The site on this acylphosphatase from Methylocystaceae asks a binder to handle two kinds of chemistry at once. Its helices and loops present a nonpolar patch of phenylalanine, leucine and proline, along with histidines, several arginines and an aspartate. A binder has to cover the greasy part while leaving the polar groups with partners or access to water.

Target sequence: MRRKALRIIVSGRVQGVGFRAFLAHAAARLELSGFARNRGQDEVETLVAGEATALEDFARLARHGPPGARVESYREEEASAAEAGEAGFVVAPSV

Starting nanobody (VHH): QVQLQESGGGVVGPGGSLRLACAFSGRTSSISFVAWFRQTPGEERDFVAAISMSGGDTSYGDFVEGRFTITRDNAKNTVNLQMNFLKPEDTADYYCAALLDLGGGRYRFYWGQGTQVTVSS

Modelled complex:
């Protein structure tokens, strides 16, 4: 099976609502590597790599977010697995 | 099919401590992630803390600044929030929420009823 990667950016009420913790939990359960971080005042960026079906499940979770979140826009793009790092999922510094 | 009940709220002076508990009943083996939120009147719920039930990893909202600790007790089906050095701005209704893994890539959050924390002088 081939390892794929996605970059996802969500905006709306997505900071201060536990979004990065929610994504880290999801990534661990789905055996995905990568990161999540805040961007600016109203975005969360996440990049994940792993099995294609796990990426689909992760994306579905990211579209909805945790219960306190309100995702107003969602975009995803293909990414290289190298951008996700080698192992594990981290909450990265804000940018 | 899962029920959550918060307890431990109350009134305390500035600098005081409280210990909140979120007790689960029902099909608790499906709970994968538990979080605490807080809400003041007229505002949206803010993230306080979360813990993964399988690995025990924790996360905290920035305003916590090391003052709160989330822990789990799987034998008692509870998640606890130890709150120290409380400030008036911590006054809120505190809610726990549990993420259930429903299988087939589907998840659902369940909420408790909330417990009031009041920090007053």
């Amino acid at each position: 099976m081939r390892r794929k990667a996605l970059r996802i950016i969500v905006s709306g009420r997505v900071q201060g609502v536990g979004f990065r913790a929610f994504l880290a939990h999801a990534a661990a359960r789905l055996e995905l590597s990568g990161f999540a971080r805040n961007r600016g005042q109203d975005e969360v960026e996440t990049l994940v790599a792993g099995e294609a079906t796990a990426l689909e499940d992760f994306a579905r979770l990211a579209r909805h977010g945790p219960p306190g979140a309100r995702v107003e826009s969602y975009r995803e793009e293909e990414a290289s697995a190298a951008e996700a790092g080698e192992a594990g999922f981290v909450v990265a510094p804000s940018v | 099919q899962v029920q959550l009940q918060e307890s431990g709220g109350g009134v305390v002076g500035p600098g005081g401590s409280l210990r909140l508990a979120c007790a689960f009943s029902g099909r608790t083996s499906s709970i994968s992630f538990v979080a605490w939120f807080r809400q003041t009147p007229g505002e949206e719920r803010d993230f306080v803390a979360a813990i993964s039930m399988s690995g025990g990893d924790t996360s905290y909202g920035d305003f916590v600044e090391g003052r709160f600790t989330i822990t789990r007790d799987n034998a008692k089906n509870t998640v606890n929030l130890q709150m120290n050095f409380l400030k008036p701005e911590d006054t809120a209704d505190y809610y726990c929420a549990a993420l259930l893994d429903l299988g087939g890539g589907r998840y659902r959050f369940y909420w408790g009823q909330g417990t009031q924390v009041t920090v007053s002088s």

Numbering runs sequentially along each chain and follows no antibody scheme. Every structure and binding outcome here comes from computation, and none has been measured.

At the start, the nanobody's framework meets the target's loops. Binder E44, R45 and D46 gather around target R13, binder F47 forms a backbone hydrogen bond with target G16, and binder F37 and W111 rest against target P67. The CDRs take the helices, with binder S32, F33, S52 and D101 along the stretch from target A21 to R29, and binder Y107 on target L61. Binder F109 spans target F22, P66 and P67. Each step alters the template, meaning the best design so far, and is compared with it.

The first step, F33T in CDR1, is predicted to bind more weakly. The phenylalanine lies against target A21, F22 and H25, while the threonine variant cannot be placed on the target with confidence. A short, branched side chain probably cannot cover that helix face.

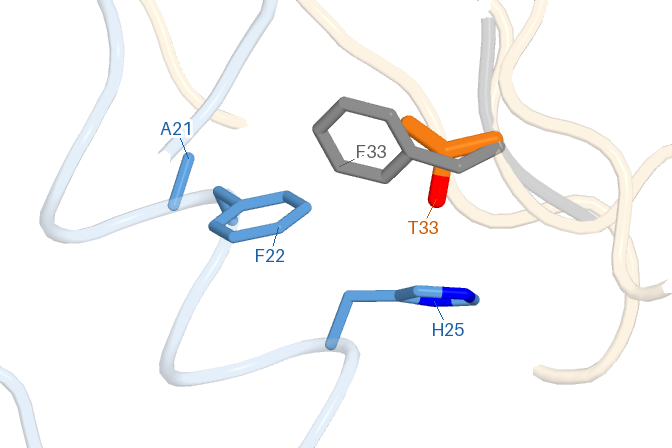
F33T overlaid on the template's pose near target A21, F22 and H25, with the old side chain gray, the new one orange and target residues blue. Only one of the repeated predictions is pictured each time, with dashes for its possible hydrogen bonds; only those that persist from model to model count as bonds in the text.

With F33Y, the nanobody is predicted to bind more tightly. Tyrosine keeps the ring against target F22 and H25, though the contact with A21 drops away. Its hydroxyl may suit a partly polar setting, but no new hydrogen bond appears to explain the gain. Y33 joins the template.

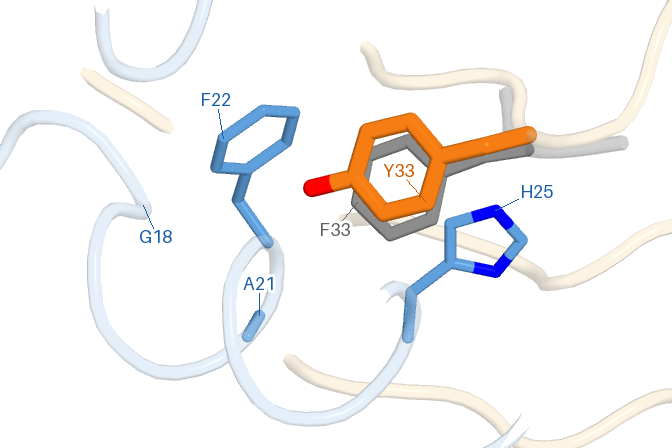
F33Y beside target G18, A21, F22 and H25.

Y33N is predicted to bind far more weakly. Without the ring that meets target F22 and H25, no reliable pose emerges. Asparagine, like threonine, can form hydrogen bonds, so it appears that polarity cannot replace aromatic surface here.

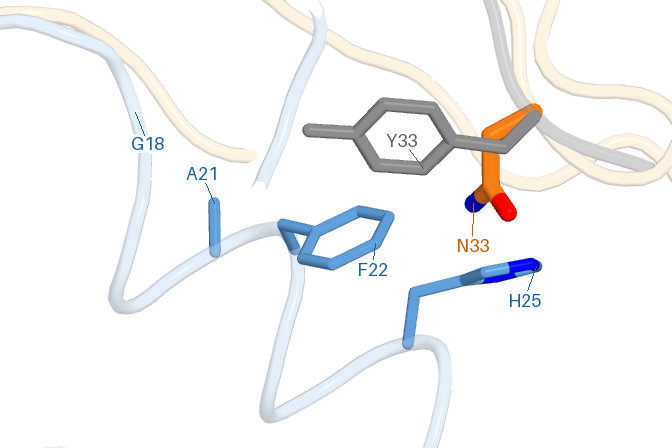
Y33N overlaid on the template's pose, with target G18, A21, F22 and H25.

In CDR2, S52P gives weaker predicted binding. Serine hydrogen-bonds to target H25, whereas proline has no hydroxyl and only grazes it. Binder F37 also loses the contact it has with target V17 in the template. The missing bond is a likely cause, and proline's constrained backbone may add to it.

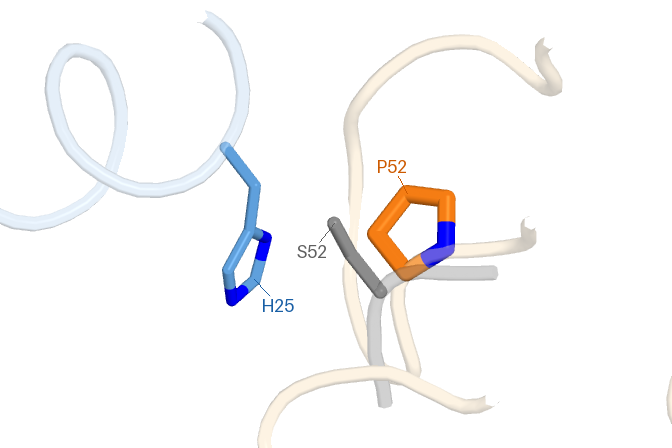
S52P next to target H25.

The CDR3 pair D101Y+L102Y is predicted to bind more tightly. Position 101 trades a salt bridge with target R29 for a ring lying against H25 and R29, and binder G104 gains a backbone hydrogen bond to target R60. Position 102 has no lasting contact before or after. The contacts point to Y101, since aromatic rings pair well with arginine's flat charged group, but neither change is tested alone. Both are carried forward.

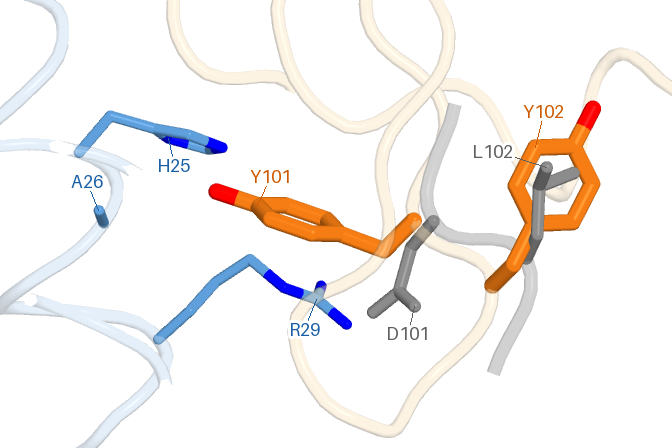
D101Y+L102Y with target H25, A26 and R29.

L99M+Y101H, also in CDR3, leaves predicted binding about the same. Methionine touches target F22 as leucine does. Histidine gives up the contact with target H25 but stays against R29 and hydrogen-bonds to it, which may be an even trade. The template keeps L99 and Y101.

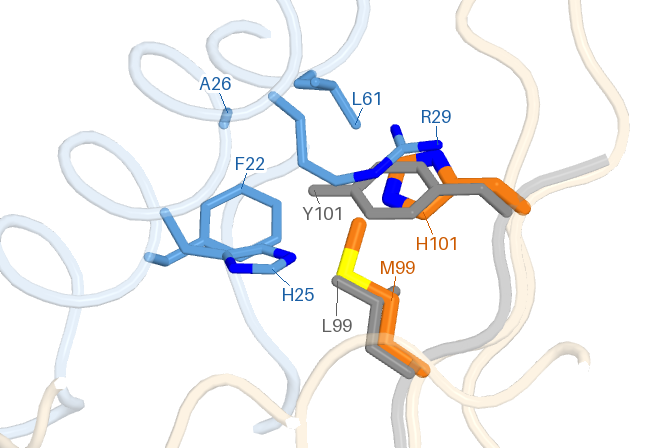
L99M+Y101H among target F22, H25, A26, R29 and L61.

Combining Y33F+F109L yields a design expected to bind far more weakly. In the template, Y33 meets target F22 and H25, and F109 in CDR3 covers target P66 and P67. The variant has no dependable pose. Y33F undoes an earlier gain, but the starting design holds a pose with F33, so losing the ring at 109 probably contributes. This step cannot separate the two effects.

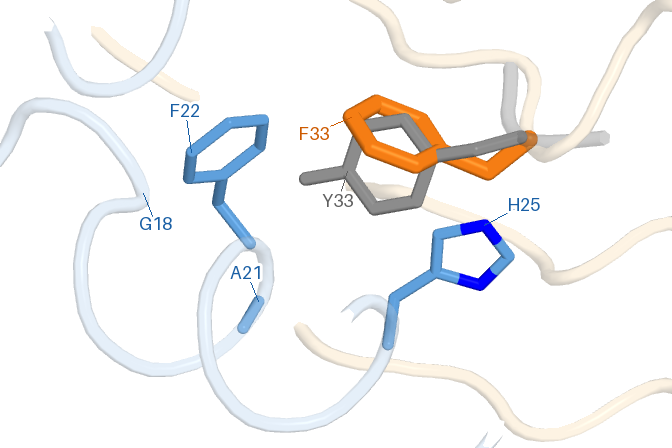
The Y33F change overlaid on the template's pose, near target G18, A21, F22 and H25.

Y107F, in CDR3, is predicted to bind more tightly. Tyrosine touches only target L61, while phenylalanine also reaches R60 and H64, suggesting that the ring settles more fully against this helix without its hydroxyl. Elsewhere, binder F37 regains target V17, binder A97 meets target P67, and binder Y101 hydrogen-bonds to target D57. The links from binder L99 to target F22 and from binder G104 to target R60 are lost. F107 enters the template.

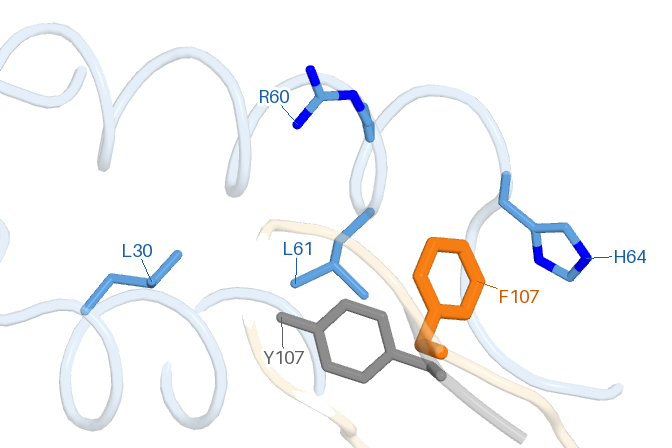
Y107F with target L30, R60, L61 and H64.

Predicted binding holds roughly level with G104R+R106F in CDR3. Glycine at 104 only brushes target D57 and R60, and arginine only brushes D57. Neither residue at 106 engages the target steadily. The changes are not kept.

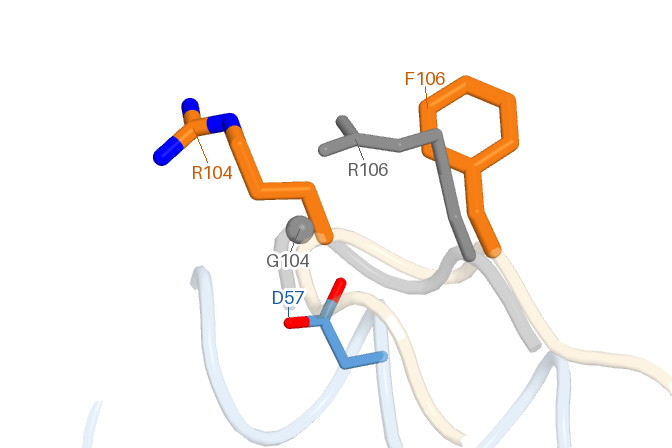
G104R+R106F with target D57.

G104R alone is predicted to bind about as tightly as the template, which stays in place. Arginine could in principle form a salt bridge with target D57, but its contact remains as marginal as glycine's.

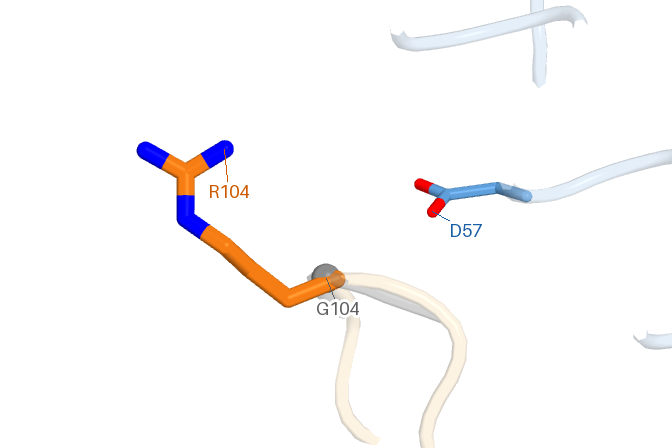
G104R near target D57.

For G104R+F109V, the prediction is weaker binding. F109 lies among target F22, H64, P66 and P67, and valine retains only P67. Binder F107 also loses target R60. New contacts do not make up the difference: a backbone hydrogen bond from binder R104 to target R60, and binder L99 and Y101 against target F22 and L61, respectively. Since G104R alone is neutral, the smaller side chain at 109 is the likely cause.

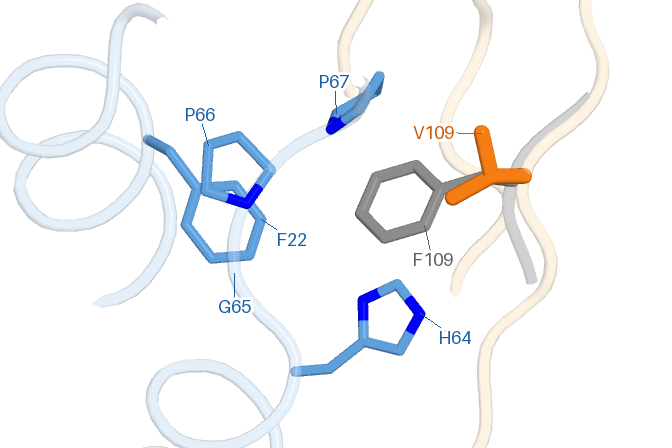
The F109V change with target F22, H64, G65, P66 and P67.

G56S+G104R makes little difference to predicted binding. Position 56, in CDR2, has no sustained contact as glycine or serine, and R104 again just skims target D57. The template is unchanged.

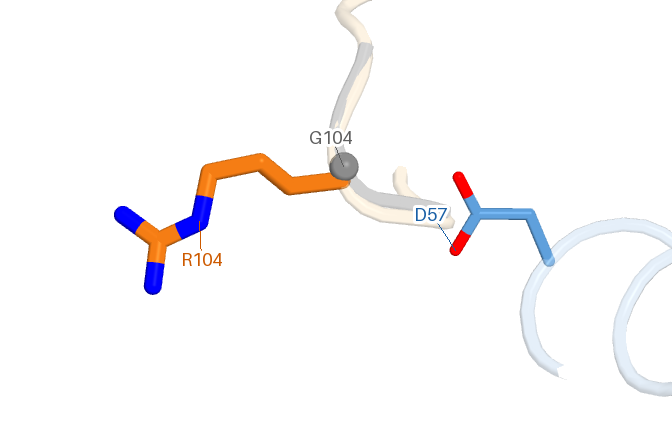
The G104R change from G56S+G104R, near target D57.

Y33R is predicted to bind much more weakly. The tyrosine's seat on target F22 and H25 gives way to a pose too uncertain to read. Arginine is large, so size alone seems insufficient, and its charge may be unwelcome on a helix that carries target R29. What it shares with threonine and asparagine is the lack of an aromatic ring.

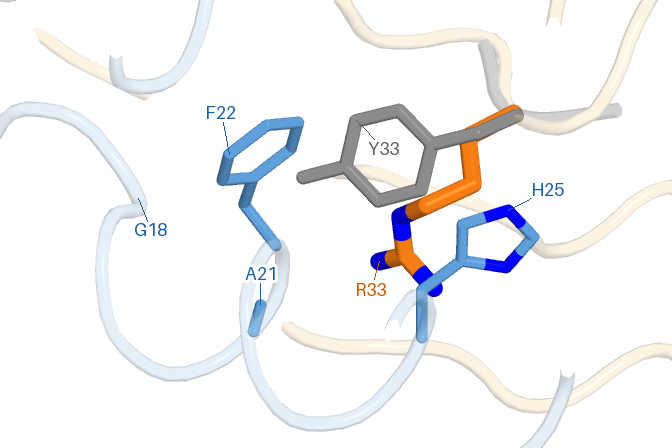
Y33R overlaid on the template's pose, with target G18, A21, F22 and H25.

With G104V+F109D, modelled binding is far weaker. Valine, like glycine, hardly reaches target D57 and R60. Aspartate hydrogen-bonds to target H64 and still touches P67, but leaves F22 and P66. Farther off, binder S32 loses its hydrogen bond to target H25, and binder E44 and D46 lose salt bridges to target R70 and R13, respectively. Placing a charge on the nonpolar patch is the plausible cost, although G104V is not tested alone.

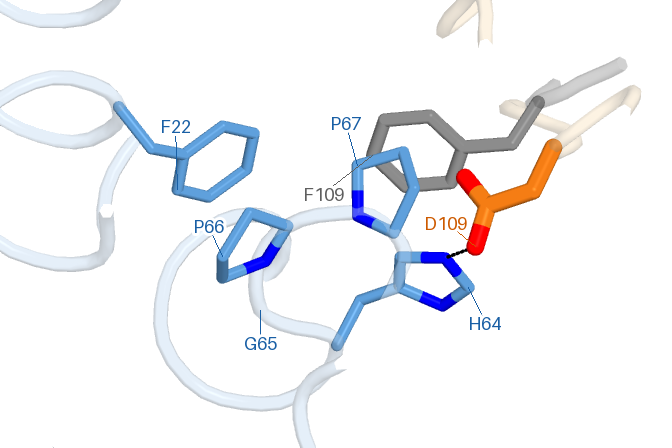
The F109D change among target F22, H64, G65, P66 and P67.

M53I, in CDR2, is expected to bind much as the template does. Neither side chain has a steady hold on the target, and binder F107 slips off target R60 with no evident penalty. M53 stays.

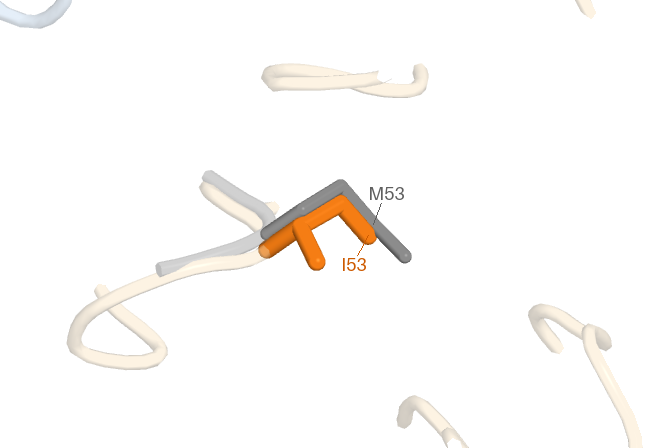
M53I, with no target residue close enough to draw.

The CDR3 changes Y101K+G105Y are predicted to weaken binding greatly. Y101 lies against target R29 and hydrogen-bonds to D57, whereas lysine scarcely reaches R29 and brings a like charge toward it. At 105, glycine's backbone hydrogen bond to target D57 is replaced by a ring against D57 and R60, and binder F107 loses target R60. Charge repulsion, the lost bonds or crowding of the loop could each contribute, and neither change is isolated.

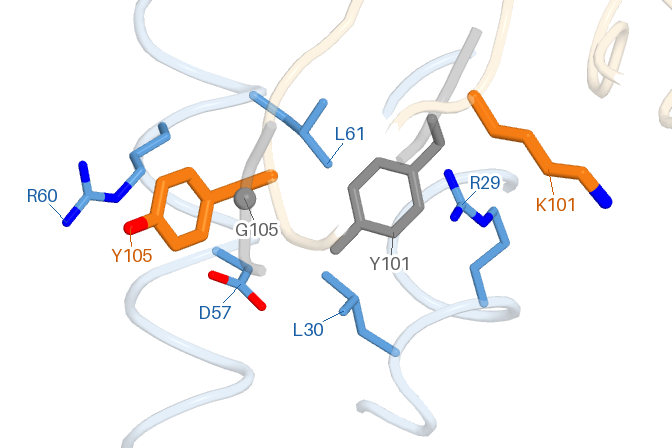
Y101K+G105Y with target R29, L30, D57, R60 and L61.

G104Y leaves predicted binding essentially unchanged and is not adopted. Glycine's faint contacts with target D57 and R60 become a faint contact with D57 alone, so the added ring apparently finds little to rest on.

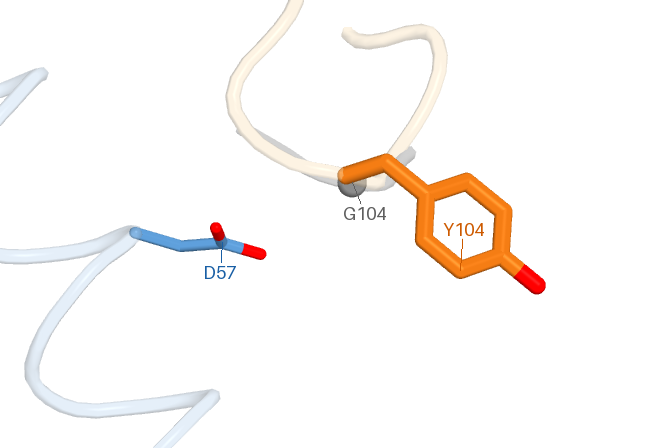
G104Y near target D57.

The best design overall is F33Y+D101Y+L102Y+Y107F. It is predicted to bind far more tightly than the starting nanobody, with moderate confidence in the modelled interface.

Final sequence: QVQLQESGGGVVGPGGSLRLACAFSGRTSSISYVAWFRQTPGEERDFVAAISMSGGDTSYGDFVEGRFTITRDNAKNTVNLQMNFLKPEDTADYYCAALLYYGGGRFRFYWGQGTQVTVSS

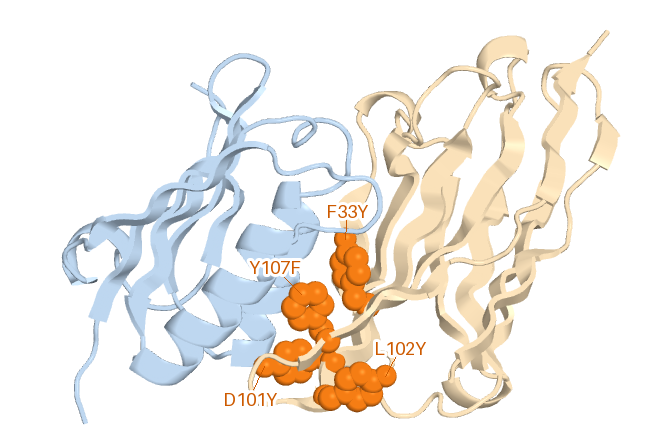
The final complex, with the target pale blue, the binder pale orange and the side chains that differ from the start as orange spheres.

Against this target, the predictions favor aromatic rings at binder positions 33, 101, 107 and 109. Tyrosine does best at 33, against target F22 and H25. Phenylalanine is preferred at 107, along target R60, L61 and H64, and at 109, over target F22, H64, P66 and P67. At 101, tyrosine or perhaps histidine suits target R29, though each is tested only alongside another change. Around these rings, the favored design keeps hydrogen bonds from binder S32 and S52 to target H25 and from the backbone of binder G105 to target D57. It also keeps the framework contacts with target R13, G16 and P67, which no step probes directly.

The predictions disfavor small or charged replacements for the rings at 33 and 109, proline at 52, and lysine at 101 combined with tyrosine at 105. The changes tried at 53, 56, 104 and 106, where side chains have little contact with the target, are tolerated but bring no predicted gain.